The starting design was an antibody Fv directed at myotubularin related protein 7.

Target sequence: MEHIRTPKVENVRLVDRVSPKKAALGTLYLTATHVIFVENSPDTRKETWILHSQISTIEKQATTATGCPLLIRCKNFQIIQLIIPQERDCHDVYISLIRLARPGS

Starting design: VH: QVQLVQSGAEVKKPGASVKVSCKASGYTSTYAVTHWVRQAPGQGLEWMGETSERIGIITYNEKFKGKATMTRDTSTSTAYMELSSLRSEDTAVYYCTIGNRRRPSDVYWGQGTLVTVSS VL: DIVMTQTPLSLSVTPGQPASISCRSSQSLVVNEDYTKLEWYLQKPGQSPKLLIYKASDRASGVPDRFSGSGSGTGFTLKISRVEAEDVGVYYCFQTFQSPYTFGGGTKLEIK

The predicted pose of the binder on its target:
Amino acid sequence: MEHIRTPKVENVRLVDRVSPKKAALGTLYLTATHVIFVENSPDTRKETWILHSQISTIEKQATTATGCPLLIRCKNFQIIQLIIPQERDCHDVYISLIRLARPGS
Amino acid sequence: QVQLVQSGAEVKKPGASVKVSCKASGYTSTYAVTHWVRQAPGQGLEWMGETSERIGIITYNEKFKGKATMTRDTSTSTAYMELSSLRSEDTAVYYCTIGNRRRPSDVYWGQGTLVTVSS
Amino acid sequence: DIVMTQTPLSLSVTPGQPASISCRSSQSLVVNEDYTKLEWYLQKPGQSPKLLIYKASDRASGVPDRFSGSGSGTGFTLKISRVEAEDVGVYYCFQTFQSPYTFGGGTKLEIK
């Protein structure tokens, strides 16, 4: 996986911008084909799988006290916001996704 | 009745390699994470890396990249760690341990495997 | 990397007396107000480590209530209200907040 700088990031929050009230805490995985978010809650079994090829844009936003926001827009108009707690991890994920997804400019 | 059984002690010469096995029984979970931890004689514990069992992502402690190779055989529920280019400082007990990202109290340890590297 | 610093290096305790072990992390281990990724382990002589405390303060199954964990952010304490002979061994704090996961240097508990 020469394009993946970090294959796993802990303590990531997933915010669905359509339903923003409930950020899910989980673990982010980067594979050769997918971005995968697995919720850590014992009460849910939800996972979010996004093919790299379905990503249209990736935007890294300025780090705040709550973490580093990373906005992913998909070709099916789905919008996913990740909040990554450490700036370094956010940068590594961003660079990896840019290389793997090859989004439009 | 969760049980992690590791392969037996090994004595190796410098430059050789060794492959330690860790067989899990009585435990299956999509959220299981297998870790490897080493303990040099008279020293503390050191995390070497992990495998997320369902997704199969391996995360190495950078210190052990190139030294350790972690693999698994899902048909036998067995994790492996291979150490290459052994040196005397690689002498240690190597533990496998299983944790769970959704149930942090679910932690199980193997009995440890002593690897001795001597001329 | 998150550095975990334990004090003291060793303790010698009379049975029935309390013991206290400190652990400090180089950065916060708090995920949210109810979830701190700090664990305590005991390694008895000749044995594998065993989980005592997770989430900084929650006792693992089968761990006596004389063991308690406290702390948040970067400072953590493991307390044993009344030390018993079976408590002999090396205690480690361990963070799982960020890879690489790191242990403290250990604190050896002995009976005098």
């Amino acid at each position: 996986m020469e394009h993946i700088r970090t294959p796993k990031v802990e303590n990531v929050r997933l915010v669905d911008r359509v339903s923003p009230k409930k950020a899910a805490l989980g673990t982010l995985y980067l594979t050769a084909t997918h971005v995968i978010f697995v919720e850590n809650s014992p009460d849910t079994r939800k996972e979010t799988w996004i093919l790299h090829s379905q990503i249209s844009t990736i935007e890294k936003q300025a780090t705040t006290a709550t973490g580093c926001p990373l906005l992913i827009r998909c070709k099916n108009f789905q919008i996913i916001q990740l909040i990554i707690p450490q700036e370094r991890d956010c940068h590594d994920v961003y660079i990896s996704l840019i290389r793997l997804a090859r989004p439009g400019s | 009745q969760v049980q992690l059984v590791q392969s037996g002690a090994e004595v190796k010469k410098p430059g050789a390699s060794v492959k330690v096995s860790c067989k899990a029984s009585g435990y299956t979970s999509t959220y299981a994470v297998t870790h490897w931890v080493r303990q040099a004689p008279g020293q503390g514990l050191e995390w070497m890396g992990e495998t997320s069992e369902r997704i199969g992502i391996i995360t190495y402690n950078e210190k052990f990249k190139g030294k350790a190779t972690m693999t698994r055989d899902t048909s036998t529920s067995t994790a492996y760690m291979e150490l290459s280019s052994l040196r005397s400082e690689d002498t240690a007990v190597y533990y496998c341990t299983i944790g769970n990202r959704r149930r942090p109290s679910d932690v199980y340890w193997g009995q440890g495997t002593l690897v001795t590297v001597s001329s | 990397d998150i550095v975990m610093t334990q004090t003291p290096l060793s303790l010698s305790v009379t049975p029935g007396q309390p013991a206290s072990i400190s652990c400090r992390s180089s950065q916060s281990l708090v995920v949210n107000e109810d979830y701190t990724k700090l664990e305590w382990y005991l390694q008895k002589p000749g044995q594998s480590p065993k989980l005592l405390i997770y989430k900084a303060s929650d006792r693992a199954s089968g761990v006596p209530d004389r063991f308690s964990g406290s702390g948040s952010g970067t400072g953590f304490t493991l307390k044993i209200s009344r030390v018993e002979a079976e408590d002999v061994g090396v205690y480690y704090c361990f963070q799982t907040f960020q890879s690489p996961y790191t242990f403290g240097g250990g604190t050896k508990l002995e009976i005098k």

Every structure and binding outcome described here was computed, and none was measured. Numbering is sequential along each chain; binder residues carry VH or VL, and unprefixed residues belong to the target.

The Fv lay across the target's strands and adjoining loops. In CDR-H2, VH S52, VH I55 and VH I57 gathered around target Y29, flanked by salt bridges from VH E50 to K8 and VH R54 to E47. In CDR-H3, VH R102 followed the stretch from E39 to R45. The light chain covered K8, E10, N11 and L25.

## Round 1

VH Y31R + VL Y101W was expected to reduce affinity. VH Y31 in CDR-H1 had rested against V38, and VL Y101 in CDR-L3 had hydrogen-bonded to K8 and E10. The variant could not be placed reliably, so its contacts offered no explanation.

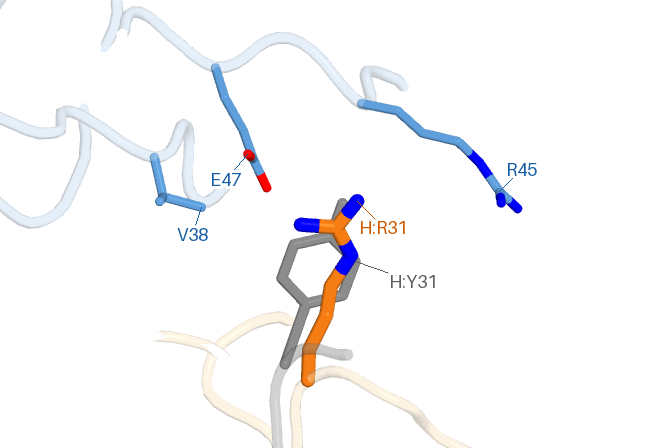
VH Y31R, overlaid on the earlier pose near target V38, R45 and E47, with the old side chain gray, the new orange and target residues blue. Throughout, dashed lines are the polar contacts of just the one model drawn; the text counts only contacts that most of the models share.

## Round 2

VH R102Q + VL Y35I + VL Y101H left predicted affinity about unchanged, and the baseline stood. Glutamine traded backbone hydrogen bonds at E39 and T44 for one at S41, histidine still bonded to E10, and VL position 35 remained at the fringe of L25. These polar substitutes may have preserved enough to compensate.

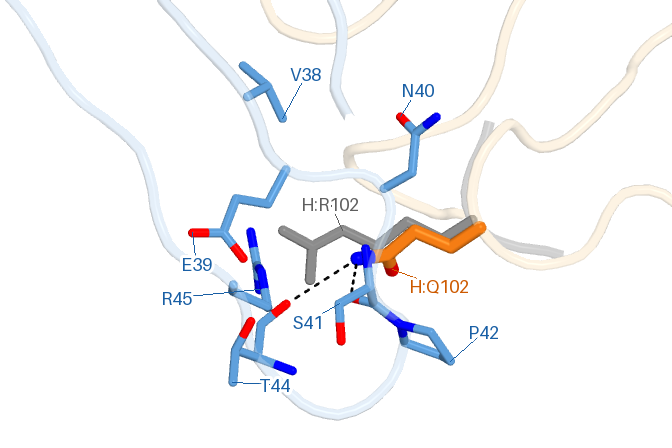
VH R102Q beside target V38 through P42, T44 and R45.

## Round 3

VH S52N + VH R102Y + VL V31A was expected to enhance affinity greatly and became the baseline. Tyrosine kept the E39 backbone bond and extended the loop packing to P42, plausibly a good partner for an aromatic ring. Asparagine still bonded to Y29, while alanine withdrew from N11 and only grazed L25. Neighboring VH R101 gained hydrogen bonds to T27 and the V38 backbone. No replacement could be credited alone.

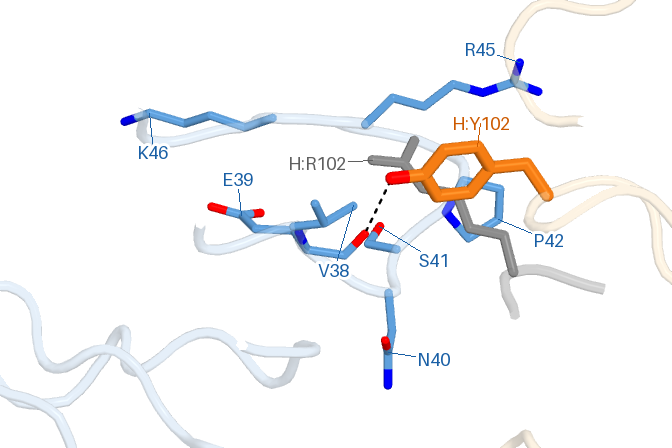
VH R102Y beside target E39, N40, S41, P42 and R45.

## Round 4

Predicted affinity fell with VH R54H + VL Y101N. Histidine turned the E47 salt bridge into a hydrogen bond, and asparagine lost tyrosine's hold on E10. Packing at P7 and K8 also disappeared. Both new side chains were shorter, perhaps too short to serve these acidic residues well.

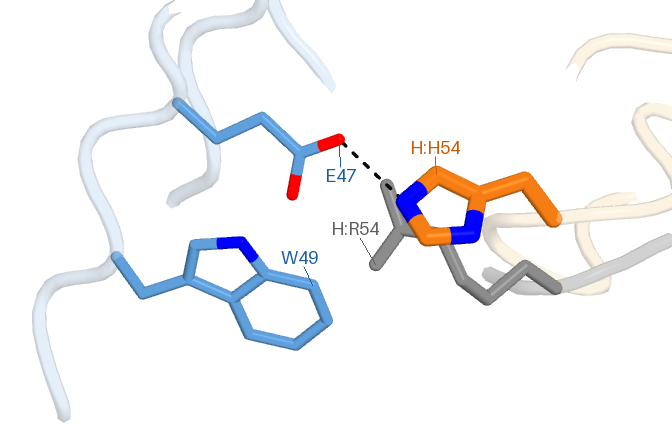
VH R54H near target E47 and W49.

## Round 5

VH N52Y + VH Y102R + VL Y101V was expected to reduce affinity sharply. The new VH tyrosine reached Y29, V38 and E47, but arginine engaged only R45 of the loop, and valine made no lasting contact. VH R101 also lost its bonds to T27 and V38. The losses apparently outweighed the added packing.

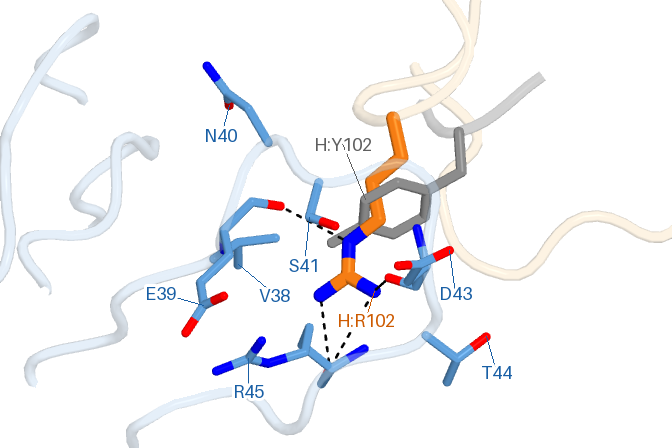
VH Y102R near target E39, N40, S41 and R45.

## Round 6

Weaker binding was predicted for VH Y31S + VL N32L + VL S99A. Leucine settled against L25, but serine gave up the tyrosine's packing on R45. Alanine, lacking a hydroxyl, lost the side-chain bonds to K8 and E10 while its backbone still held E10. The bond from VH N52 to Y29 went too.

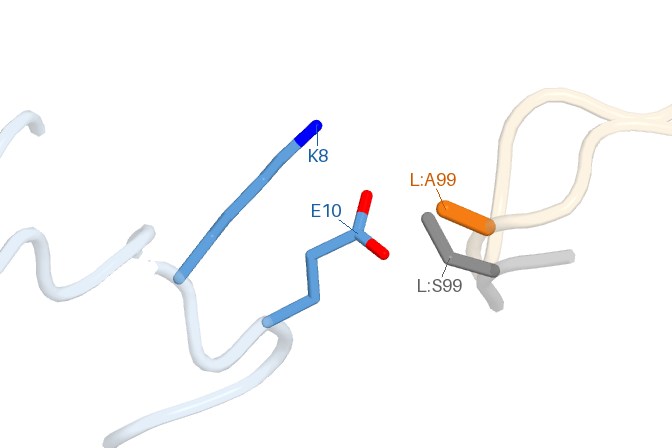
VL S99A beside target K8 and E10.

## Round 7

For VH Y102W + VL Y101F, the expectation was a large reduction in affinity. Tryptophan touched N40 and R45 but lost S41, P42 and the E39 backbone bond. Phenylalanine merely brushed K8 and E10. Both replacements removed a hydroxyl, suggesting that aromatic character alone did not sustain this pair of contacts.

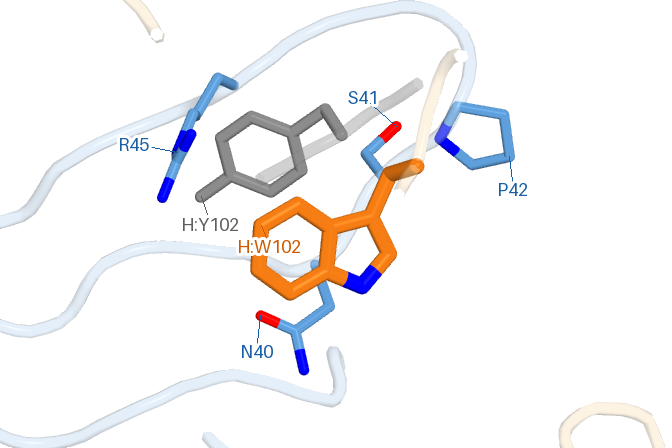
VH Y102W near target N40, S41, P42 and R45, with the old binder overlaid on the new pose.

## Round 8

VH Y31W + VH N52W + VH Y102K was expected to reduce affinity greatly. VH W31 kept the R45 contact, and lysine bonded to the loop backbone but packed only against P42. VH W52 covered Y29 and V38 without asparagine's hydrogen bond. Its bulk may have displaced its neighbors, since VH I55 lost Y29 and I36, and VH I57 lost P7.

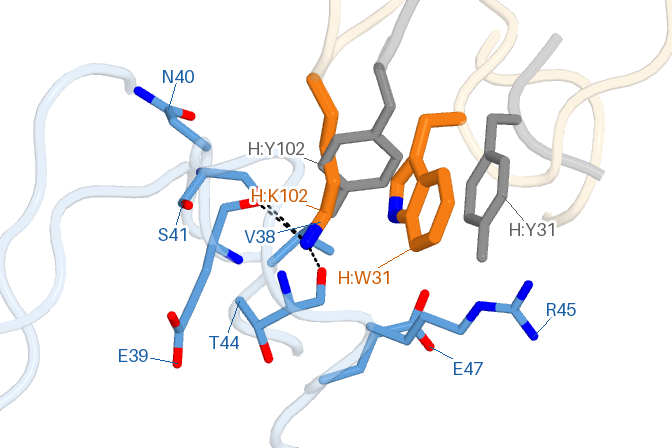
VH Y102K and VH Y31W near target E39, S41, T44 and R45.

## Round 9

VH I57V was expected to enhance affinity and was carried forward. Valine retained the packing against P7 and Y29 and dropped that against T31. The smaller branched side chain may have fitted more comfortably, though the contacts alone did not explain the gain.

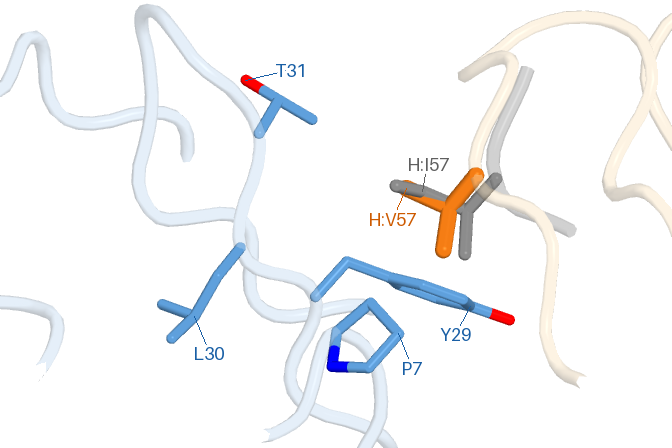
VH I57V among target P7, Y29, L30 and T31.

## Round 10

A steep fall in predicted affinity followed VH I55V + VH V57N + VH Y102W. VH V55 no longer reached W49, and polar VH N57 left P7, thinning the hydrophobic cover around Y29. Tryptophan held the E39 backbone this time but shifted from S41 and P42 toward V38 and E47. Either site could have contributed.

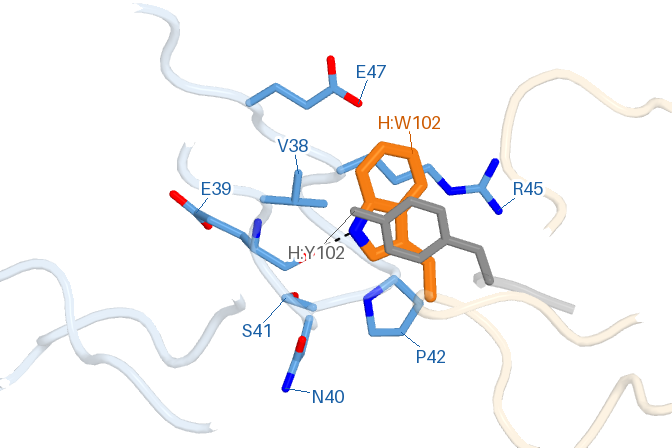
VH Y102W near target V38 through P42, R45 and E47.

## Round 11

VH V57L + VH Y102F + VL Y101F was expected to reduce affinity substantially. Leucine kept valine's partners, P7 and Y29. VH F102 lost the E39 backbone bond and packed only against V38 and R45, while VL F101 lost the bonds to K8 and E10. The missing hydroxyls were a plausible cause, though neither was tested alone.

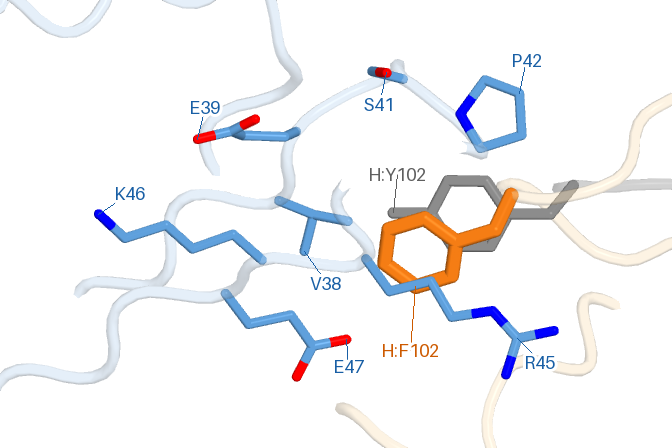
VH Y102F near target V38, E39, S41, P42 and R45.

## Round 12

VL S99T made little difference to predicted affinity and was not retained. Threonine kept its backbone bond to E10 but lost serine's side-chain bonds to K8 and E10, which therefore appeared dispensable.

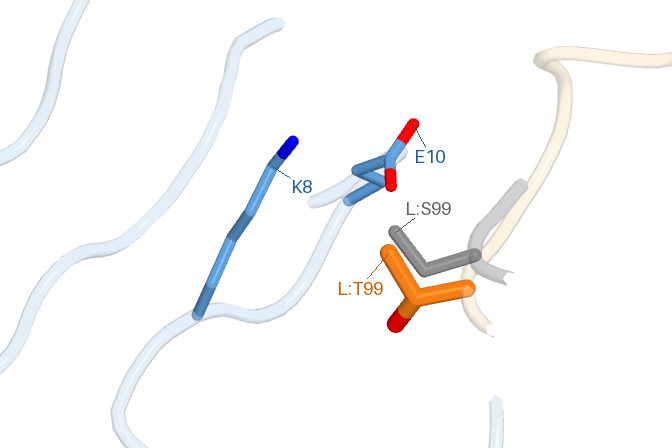
VL S99T beside target K8 and E10.

## Round 13

Affinity was expected to decline with VH V57I + VL Y101R. Isoleucine restored the T31 contact, undoing the favorable replacement of round 9. Arginine exchanged tyrosine's hydrogen bonds for a salt bridge to E10, but brought positive charge near K8, where repulsion may have offset it.

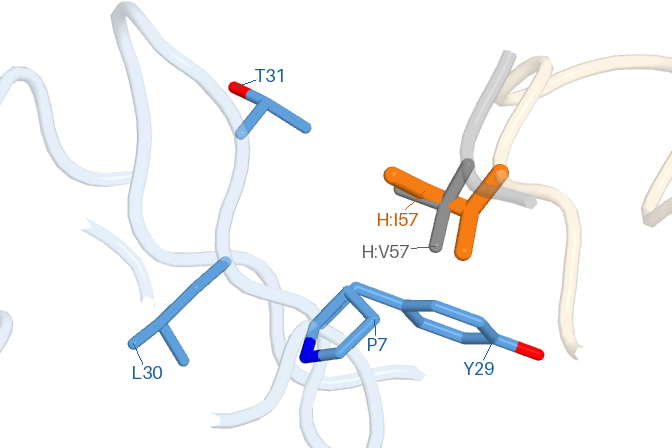
VH V57I among target P7, Y29, L30 and T31.

## Round 14

VH Y31S + VH Y102N + VL N32F was expected to reduce affinity greatly. With both VH tyrosines gone, neither position packed against R45, and asparagine retained only N40. Phenylalanine added packing at R13 and L25, apparently too little to make up for the uncovered loop.

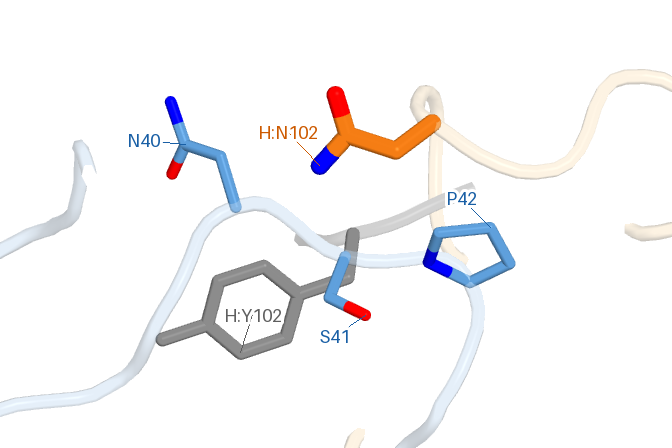
VH Y102N near target N40, S41 and P42, with the old binder overlaid on the new pose.

## Round 15

On its own, VH R54T caused a large drop in predicted affinity. Short, neutral threonine scarcely reached E47, where arginine had formed a salt bridge. VH R101 paired with E47 instead, leaving T27 and the V38 backbone, and VH V57 lost P7. The original bridge probably helped position the wider interface.

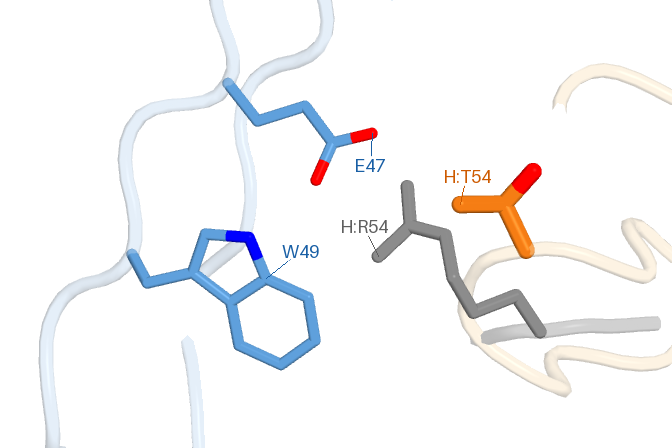
VH R54T near target E47 and W49.

## Round 16

Much weaker binding was predicted for VH Y102F + VL T96S. Phenylalanine still lay against N40, P42 and R45 but lost S41 and the E39 backbone bond, and VH R101 again turned to E47. VL T96 had only grazed E10, and serine made no stable contact. The tyrosine hydroxyl thus seemed the more important loss, although the pairing left this unproven.

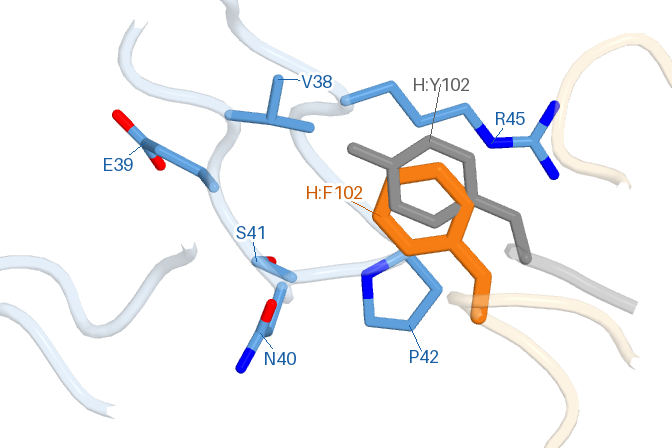
VH Y102F beside target V38 through P42 and R45.

## Round 17

VH R101Y + VL S99T was expected to enhance affinity, and both entered the baseline. Tyrosine kept the V38 packing without arginine's hydrogen bonds to T27, N40 and the V38 backbone. Threonine again held E10 only through its backbone. VH N52 gained packing against Y29, and VH R54 against E47. Because VL S99T alone had been neutral, the tyrosine probably drove the gain, perhaps by suiting nonpolar V38 better than a charged side chain.

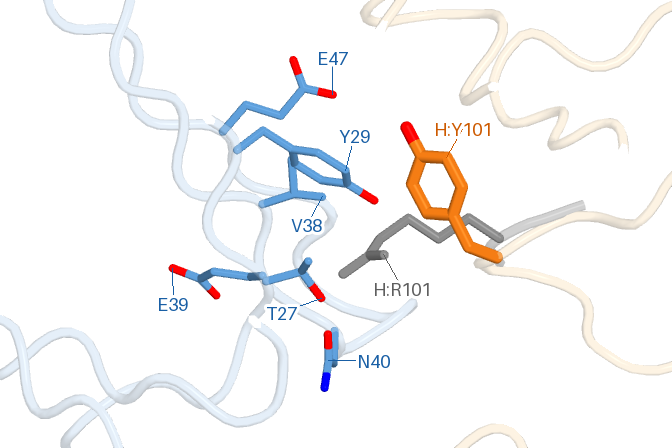
VH R101Y near target T27, Y29, V38, N40 and E47.

## Round 18

VH I55L + VH Y102S + VL A31S was expected to reduce affinity. Leucine preserved the contacts with Y29, I36 and W49, and VL position 31 stayed peripheral. Small VH S102 lost the E39 backbone bond and nearly all the loop packing, the likeliest source of the decline.

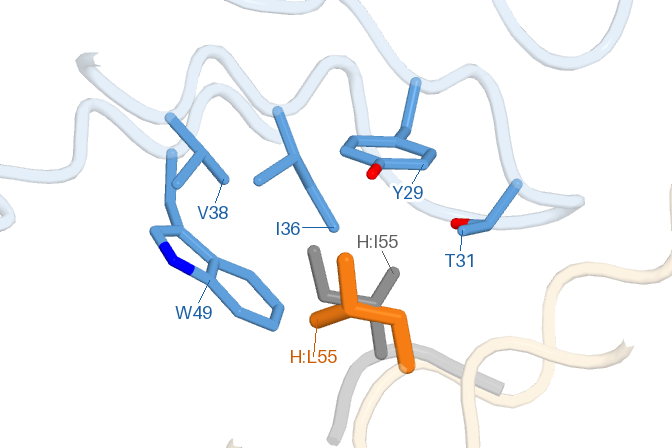
VH I55L near target Y29, I36 and W49.

## The resulting design and the target's preferences

The best design came from round 17 and was expected to bind far more tightly than the start. It carried VH S52N + VH I57V + VH R101Y + VH R102Y + VL V31A + VL S99T.

Final design: VH: QVQLVQSGAEVKKPGASVKVSCKASGYTSTYAVTHWVRQAPGQGLEWMGETNERIGVITYNEKFKGKATMTRDTSTSTAYMELSSLRSEDTAVYYCTIGNYYRPSDVYWGQGTLVTVSS VL: DIVMTQTPLSLSVTPGQPASISCRSSQSLVANEDYTKLEWYLQKPGQSPKLLIYKASDRASGVPDRFSGSGSGTGFTLKISRVEAEDVGVYYCFQTFQTPYTFGGGTKLEIK

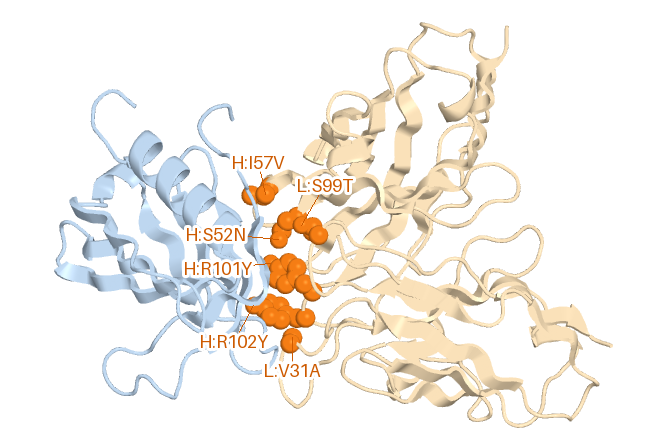
The final complex, with the target pale blue, the binder pale orange and side chains that differ from the start as orange spheres.

The predictions favored tyrosine at VH 102, lying along the target's N40 to R45 loop and bonding to the E39 backbone, with another tyrosine at VH 101 against V38. In CDR-H2 they favored arginine at VH 54 for E47, and compact residues around Y29: asparagine at VH 52, isoleucine at VH 55 and valine at VH 57. At VL 101 they favored a neutral hydrogen-bonding ring facing K8 and E10, namely tyrosine, though histidine was tolerated in one combination.

The clearest thing to avoid was losing the VH R54 salt bridge. Evidence from combined replacements also argued against large aromatics at VH 52, serine in place of VH Y31, and giving up the tyrosine at VH 102 or VL 101, even for phenylalanine. Extra packing near L25 never rescued predicted affinity when contacts elsewhere were lost.